# Mutations at the interface of a minibinder with a bacterial phytase-like domain-containing protein

The target was a phytase-like domain-containing protein from bacteria.

Target sequence: MATPSQTPDKSNRAVIAFADGRRMRGYIFDFSAIKDSFRLSPEEDPLQKKGAEVKMKDLKAVFFVRDFNGNRGYQESQAVEGQRHGRRLEVTFRDGEKLVGTSEAYNPQKLGFFLFPADGKSNNSRIFIVNKSVQKVKFL

Starting minibinder sequence: MSPEDREYARDILEAAREKSLSELRSRIEILREGIAASPPGSSDSIFYRYLYRRLRRELRRRLQ

Structure prediction before any mutation:
């Protein structure tokens, strides 16, 4: 059997949104929701050992993406597809951006939590949301 | 490997425990590319070869 088309080098691709509005992109191989930092390897050199250290406290969110250039022209459905567990949430960031998805681990007392987009065809496979940057969470 | 390299490799291997077989196979291929792109004998090459061996061992263990 051939390796499936969902080969996980995509699972390590990320767009980093900083709380101050900056963005970076690259690869993350040491991400942990409970650690204070991770290393971001540049897009051009995904195995660079001395990639930039990124502090979790400085972030708005980490978008784990299937493609760095996104799905041009695709409009995401908010309908839940497939077997998704957890509570359906709408997250409003302090900058006014809104995201909708599901989460089994929402806890405002933690550093952050993962949100899974409702649309299985979303370019975002999962999104780590930093609670400090969240204005409001609405349960749907 | 340097202490910094060992720490980073440890964190990578810890994160890899939650990856699927498909994800492990993909990571191993990326490491093979990294080895090919690195000067032989360099610290980068040593680091990538270490991770390559460790992840392949983990993959084989899971397939047993």
């Amino acid at each position: 059997m051939a390796t499936p088309s969902q080969t996980p080098d995509k699972s390590n691709r990320a767009v980093i949104a900083f709380a101050d509005g900056r963005r970076m992109r690259g690869y993350i191989f040491d991400f942990s929701a409970i650690k204070d930092s991770f290393r971001l390897s540049p897009e051009e050199d995904p195995l660079q050992k001395k990639g930039a250290e990124v502090k979790m406290k400085d972030l708005k969110a980490v978008f784990f993406v299937r493609d760095f250039n996104g799905n041009r022209g695709y409009q995401e459905s908010q309908a839940v597809e497939g077997q998704r567990h957890g509570r359906r949430l709408e997250v409003t960031f302090r900058d006014g951006e809104k995201l909708v998805g599901t989460s089994e681990a929402y806890n405002p007392q933690k550093l952050g939590f993962f949100l899974f987009p409702a649309d299985g065809k979303s370019n975002n496979s999962r999104i780590f949301i930093v609670n400090k940057s969240v204005q409001k969470v609405k349960f749907l | 490997m340097s202490p910094e390299d060992r720490e980073y490799a440890r964190d990578i291997l810890e994160a890899a425990r939650e990856k699927s077989l498909s994800e492990l196979r993909s990571r191993i291929e990326i490491l093979r590319e990294g080895i090919a792109a690195s000067p032989p004998g360099s610290s980068d090459s040593i680091f990538y070869r270490y991770l390559y061996r460790r992840l392949r061992r983990e993959l084989r263990r899971r397939l047993q």

All structures and binding outcomes described here were computational predictions, and none was measured.

## Contacts around target Phe29, Asp30 and Leu47

The first mutant carried R27Y+Y48F, and its predicted binding rose. Binder Tyr27, in helix 2, lay against target Phe29 as the arginine had, now pairing two aromatic rings. In helix 3, Phe48 still met target Leu47 but lacked the hydroxyl that had hydrogen-bonded to its backbone. Binder Tyr8 also lost contact with target Lys49. A less polar surface may have suited Phe29 and Leu47, although neither mutation could be credited from this comparison. The mutant became the parent sequence.

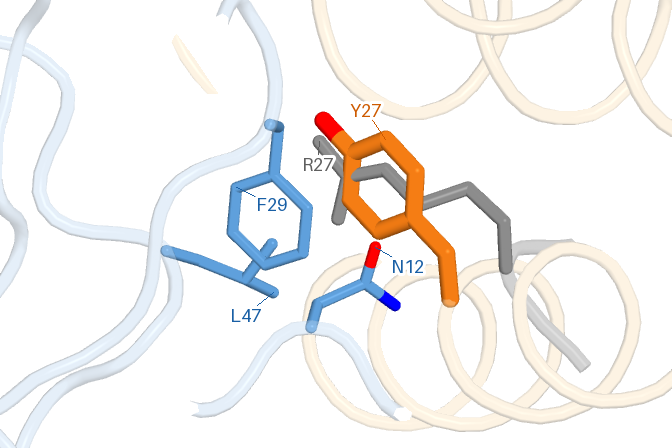
R27Y is shown with the old side chain in gray, the new one in orange, and target Asn12, Phe29 and Leu47 in blue. Only one of the repeated predictions is pictured each time, with dashes for its possible hydrogen bonds; a bond that most other predictions lack is treated as absent in the text.

Introducing Y8D+K19N gave a steep decline in modelled binding. Tyr8, in binder helix 1, had rested on target Asp30 and Arg39, whereas the short aspartate made no lasting contact. Binder loop residue Lys19 had hydrogen-bonded to target Asn12, but asparagine only grazed target Lys10 and Asn12. Either loss could have mattered, and both mutations were discarded.

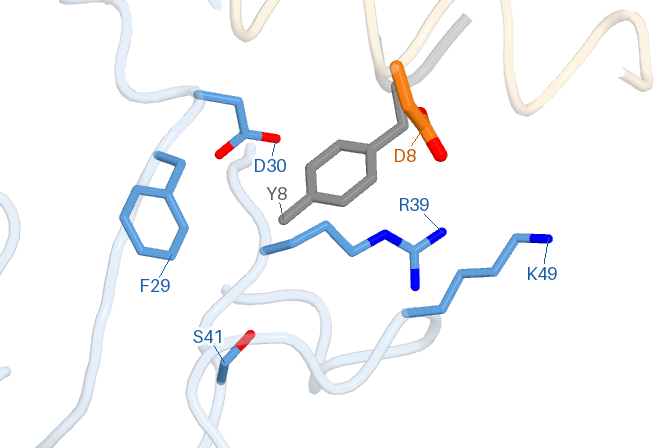
Y8D is shown with target Phe29, Asp30, Arg39, Ser41 and Lys49.

The binder with R25W roughly matched the parent sequence in predicted binding. Neither arginine nor tryptophan engaged the target consistently from this helix 2 position, so the large ring apparently added nothing to the interface. Arg25 was kept.

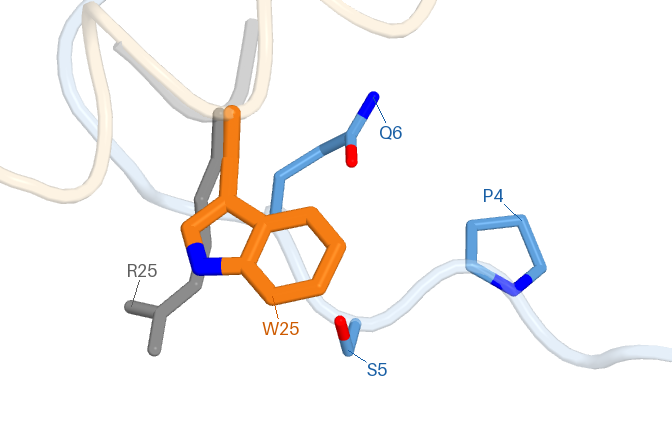
R25W is shown with target Pro4, Ser5 and Gln6.

For I12W, computed affinity was greatly diminished, and the parent sequence stood. Both side chains contacted target Phe29 from helix 1, and binder Tyr8 regained its contact with target Lys49, so the contacts did not explain the decline. The indole may have been too bulky for a site that accommodated isoleucine.

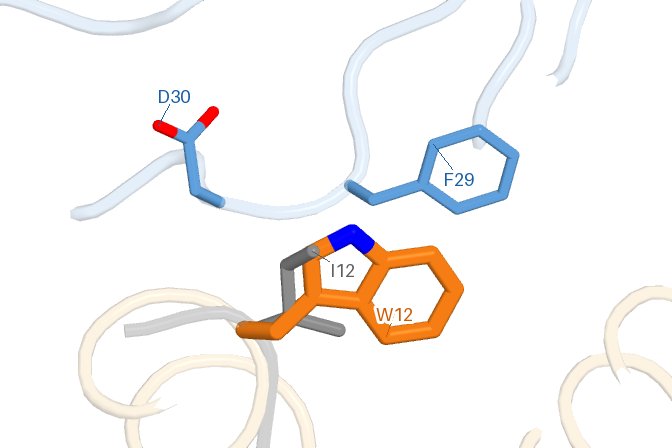
I12W is shown with target Phe29 and Asp30.

With Y8E+F48I, the binder was predicted to grip the target far less well. It could not be placed reliably, leaving its new contacts unknown. The mutations removed the ring that had covered target Asp30 and Arg39 and the ring beside target Leu47, which plausibly weakened both patches. Neither was retained.

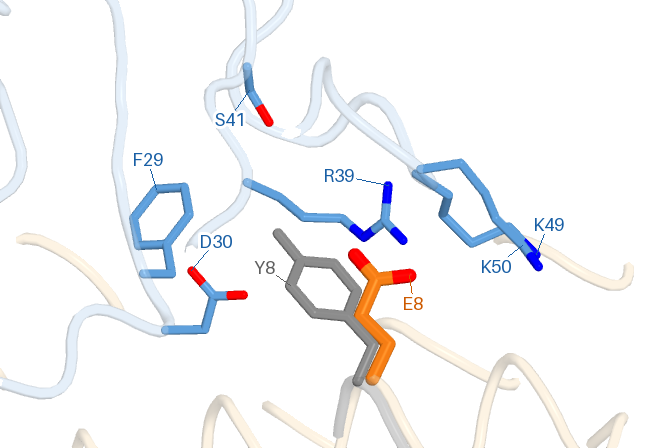
Y8E is shown with target Phe29, Asp30, Arg39, Ser41, Lys49 and Lys50.

When Y8E+D44Y was tried, modelled binding dropped sharply, again without a dependable bound arrangement. Besides removing the Tyr8 ring, this pair took away the carboxylate of binder Asp44, which had formed a salt bridge from helix 3 to target Lys49. The recurrence of Y8E cast suspicion on that mutation without isolating it. The parent sequence was unchanged.

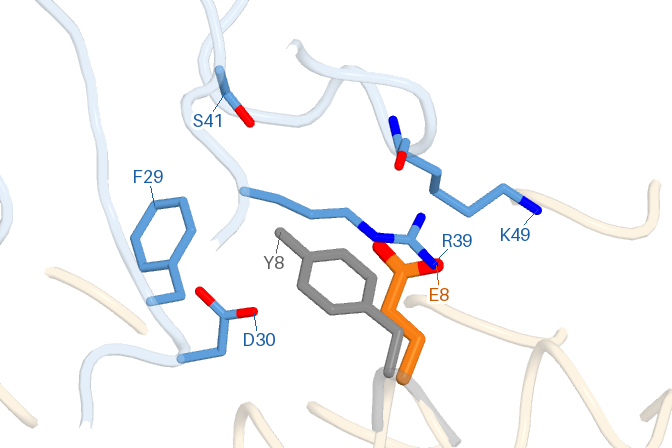
Y8E is shown with the mutant superimposed on the earlier design's pose, beside target Phe29, Asp30, Arg39, Ser41 and Lys49.

Introducing I30V+G34I into helix 2 produced a large decline in predicted binding, and the pair was dropped. Binder Ile30 had lain against target Tyr27 and Leu47, while binder Gly34 had just brushed the same leucine. The mutant's position on the target was uncertain. Valine may have been too short, or isoleucine may have crowded the space left by glycine.

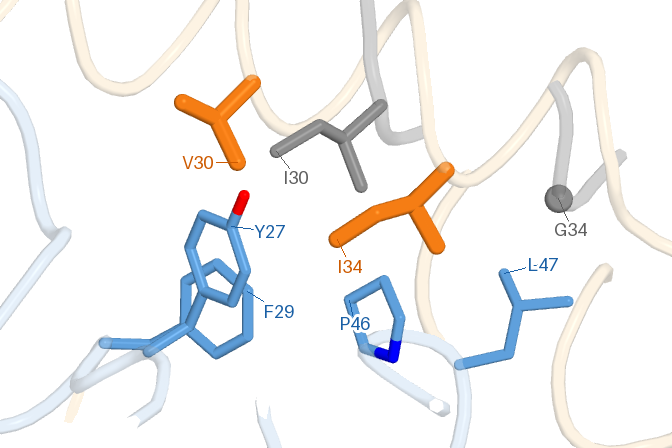
I30V+G34I is shown with target Tyr27, Phe29, Pro46 and Leu47.

## Contacts from target Asn12 across Phe29 to Lys49

The binder with K19H+F47D underperformed the parent sequence in computed binding and was set aside. His19 only skimmed target Asn12 and Phe29, losing the lysine's hydrogen bond. In helix 3, Asp47 kept the contact that Phe47 had made with target Lys49 and added a salt bridge. However, that lysine lost its hydrogen bond with binder Ser43 and its packing against binder Asp5. The new charge pair apparently did not make up for the losses.

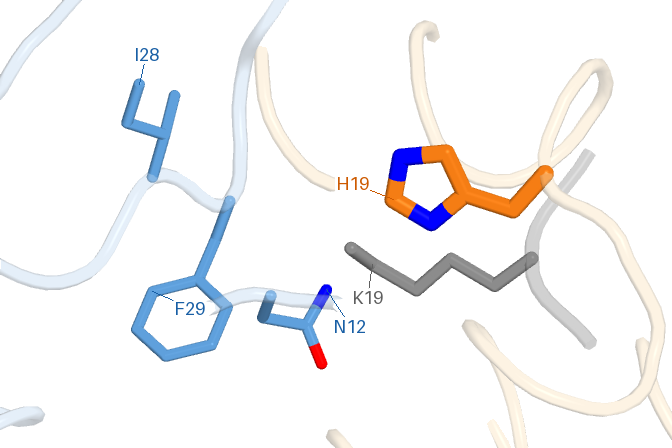
K19H is shown with target Asn12, Ile28 and Phe29.

For I30L, predicted affinity improved over the parent sequence. Binder Leu30 settled against target Phe29, whereas isoleucine had met target Tyr27 and Leu47. Elsewhere, binder Glu4 gained a salt bridge to target Arg39, and binder Leu31 drew away from target Leu47. Leucine is the same size as isoleucine but branches farther from the backbone and favors helices more, so shape or helix stability may have been responsible. I30L joined the parent sequence.

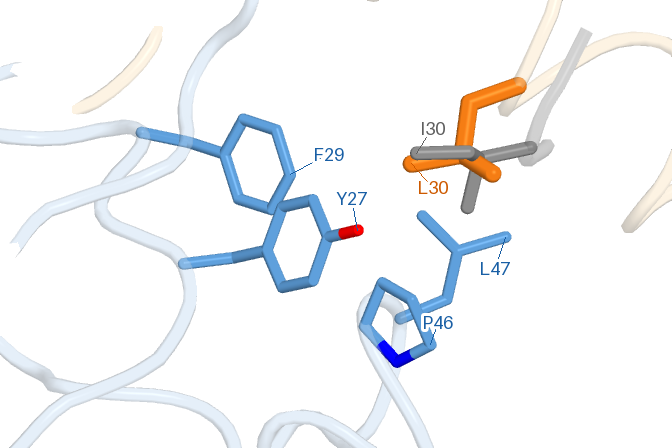
I30L is shown with target Tyr27, Phe29, Pro46 and Leu47.

With K19Y+L31E, the binder's modelled grip was much weaker, and neither mutation was kept. Tyr19 preserved the hydrogen bond to target Asn12 and added one to the backbone of target Phe29. Glu31, like the leucine before it, only grazed target Leu47. The salt bridge from binder Glu4 to target Arg39 disappeared, as did a backbone hydrogen bond between binder Glu23 and target Asn12. A charge beside a hydrophobic patch may have been costly, but its effect could not be separated from that of Tyr19.

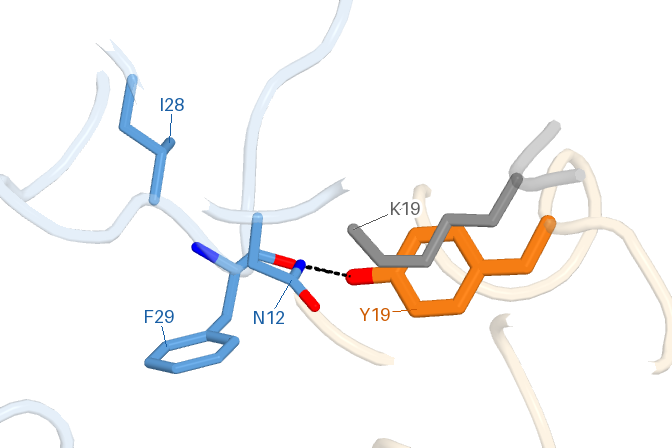
K19Y is shown with target Asn12, Ile28 and Phe29.

I12M+E23W was tried next, and predicted binding fell steeply. Met12 kept the isoleucine's contacts with target Phe29 and Asp30. In helix 2, Glu23 had touched target Ser11, made the backbone hydrogen bond with Asn12 and paired with target Arg126. Trp23 instead lay on target Asp9 and Asn12, hydrogen-bonding to the latter. Binder Leu30 moved from target Phe29 to Pro8, binder Glu33 reached target Gln6, and binder Lys19 lost its hydrogen bond. This suggested an unfavorable shift in how helix 2 met the target, and the pair was rejected.

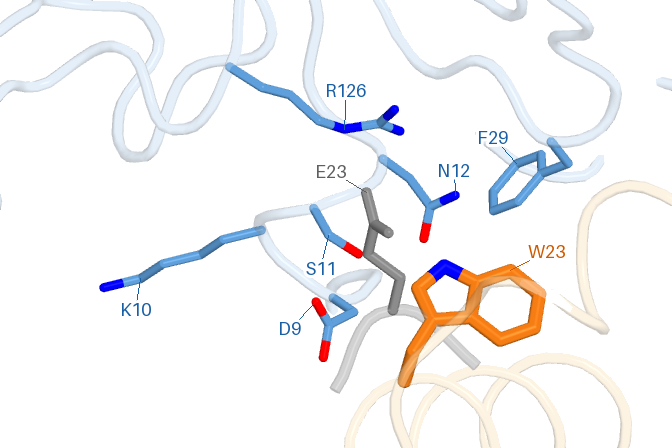
E23W is shown with target Asp9, Lys10, Ser11, Asn12, Phe29 and Arg126.

## Binder helix 3 and the target loop bearing Leu47 and Lys49

Introducing the reversion F48Y led to a decline in computed binding. Tyrosine stayed against target Leu47 and restored the hydrogen bond to its backbone, but that bond perhaps did not repay the cost of stripping water from the hydroxyl. This single mutation suggested that Y48F had contributed to the first mutant's gain. Phe48 was retained.

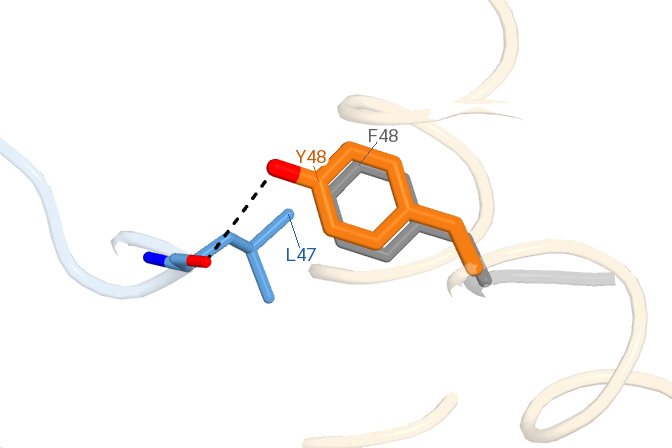
F48Y is shown with target Leu47.

The binder with E4R+D44A fell far short of the parent sequence in predicted binding and was discarded. No trustworthy placement emerged. Binder Glu4 and Asp44 had formed salt bridges with target Arg39 and Lys49, respectively, so reversing one charge and removing the other probably spoiled the match with these basic residues.

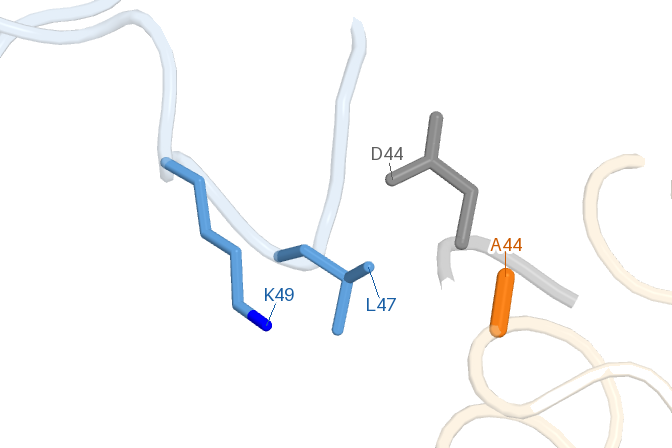
D44A is shown with target Leu47 and Lys49.

For F47E, modelled affinity was much diminished, and Phe47 stayed. Glutamate formed a salt bridge with target Lys49 in place of the ring's packing, while binder Ser43 and Asp44 lost their bonds to that lysine. Binder Asp11 gained packing against target Lys35. As in the F47D mutant, an added acid came at the expense of existing partners. The phenyl ring may have supported the lysine's aliphatic stem and positioned its charged tip for them.

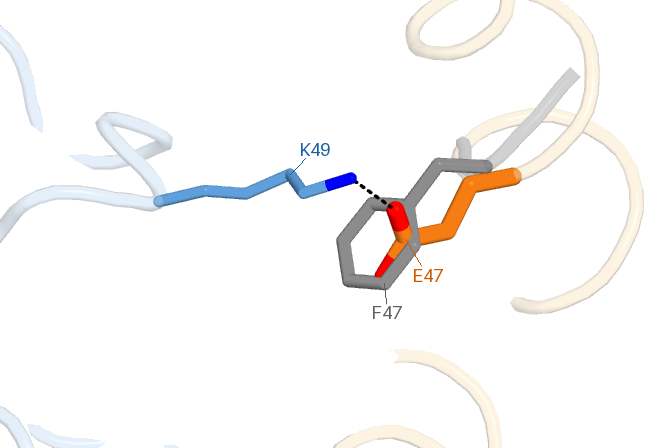
F47E is shown with target Lys49.

## Contacts around target Arg39 and Asp9

With Y8W, the binder was expected to hold the target far more weakly. Trp8 still covered target Asp30 and Arg39, and it added a hydrogen bond to Asp30 and contact with target Lys49. These contacts did not account for the result, although the site may have required the particular shape of tyrosine. Tyr8 was kept.

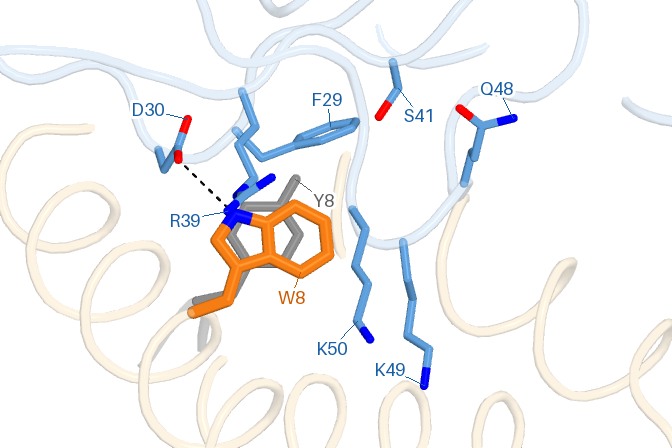
Y8W is shown with target Phe29, Asp30, Arg39, Ser41, Gln48, Lys49 and Lys50.

When E23D+R54N was tried, predicted binding rose, and the mutant became the parent sequence. The shorter Asp23 gave up the glutamate's contacts with target Ser11, Asn12 and Arg126 and sat near the like charge of target Asp9. Binder position 54, in helix 3, had no persistent target contact before or after. The contacts offered no explanation for the gain, which could not be assigned to either mutation.

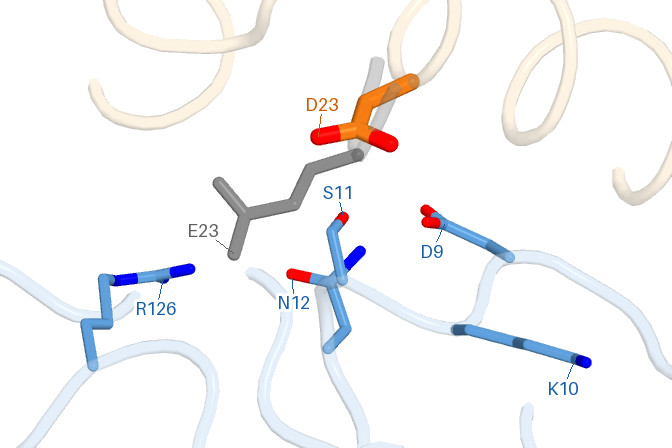
E23D is shown with target Asp9, Lys10, Ser11, Asn12 and Arg126.

Introducing E4D brought no appreciable shift in computed binding. Aspartate kept the salt bridge from helix 1 to target Arg39 but lost the glutamate's packing against it, suggesting that charge mattered more than length here. The parent sequence retained Glu4.

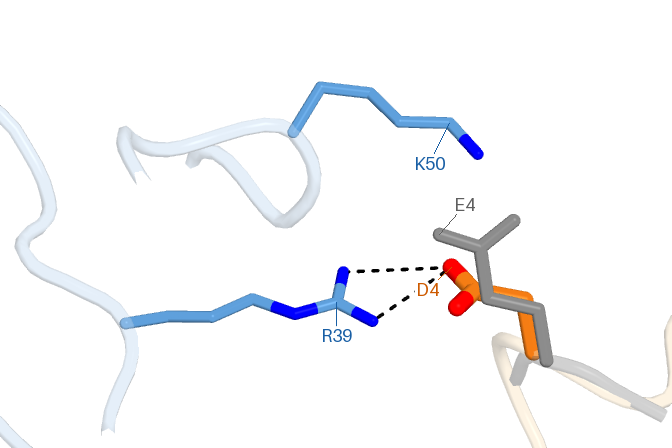
E4D is shown with target Arg39 and Lys50.

The binder with Y8H+F47I greatly underperformed the parent sequence in predicted binding and was not carried forward. His8 remained on target Asp30 and Arg39 and hydrogen-bonded to Asp30, whereas Ile47 lost the phenylalanine's contact with target Lys49. That loss was a plausible cause, though the smaller ring at binder position 8 may also have contributed.

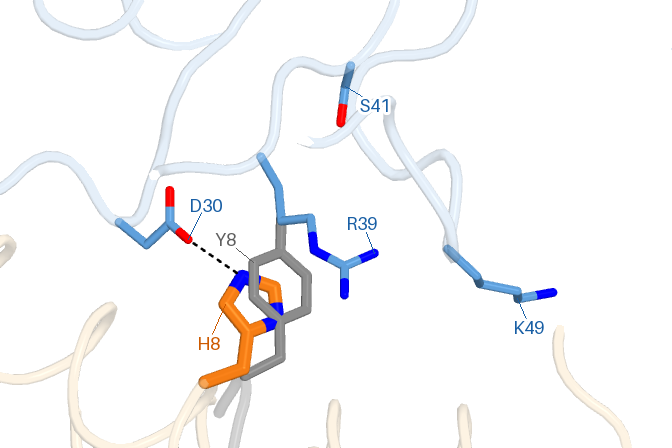
Y8H is shown with target Asp30, Arg39, Ser41 and Lys49.

## The interface as a whole

The best design carried E23D+R27Y+I30L+Y48F+R54N. Its interface was modelled with confidence, and it was predicted to bind far better than the starting minibinder.

Final sequence: MSPEDREYARDILEAAREKSLSDLRSYIELLREGIAASPPGSSDSIFFRYLYRNLRRELRRRLQ

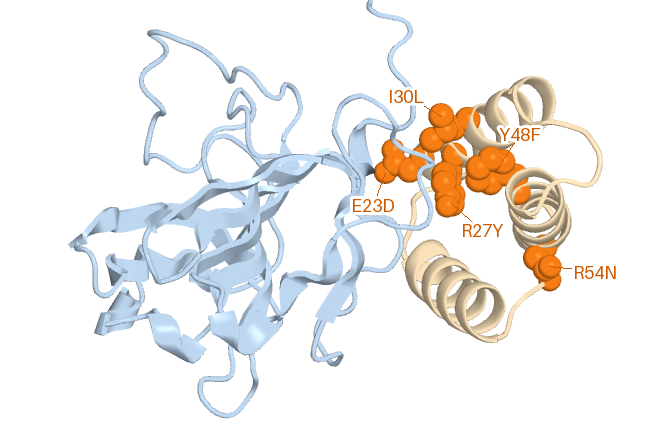
The whole final complex is shown with the target in pale blue, the binder in pale orange, and side chains that differ from the start as orange spheres.

The predictions favored a hydrophobic center, with binder Ile12, Tyr27 and Leu30 around target Phe29, and binder Leu30 and Phe48 against target Leu47. Single mutations supported leucine over isoleucine at position 30, phenylalanine over tyrosine at 48, and isoleucine over tryptophan at 12. The individual contributions of Tyr27, Asp23 and Asn54 remained unresolved.

Around this center, the favored designs met charged target residues with both rings and polar partners. Binder Tyr8 lay across target Asp30 and Arg39, and every mutant that replaced it fared far worse, although only Y8W did so alone. Binder Phe47 lay against target Lys49, which also bonded to binder Asp5, Ser43 and Asp44. Either acid at binder position 4 served target Arg39. Binder Asp11 paired with target Lys35, and binder Lys19 reached target Asp9 and Asn12.

The predictions argued against tryptophan at binder position 8 or 12 and an acid at 47. Less directly, paired mutations argued against removing the acids at 4 and 44, replacing Lys19, placing a charge at 31 or adding bulk at 34. Added hydrogen bonds and salt bridges often accompanied weaker predicted binding, so the results favored well-fitting nonpolar side chains that left the polar network around target Arg39 and Lys49 intact.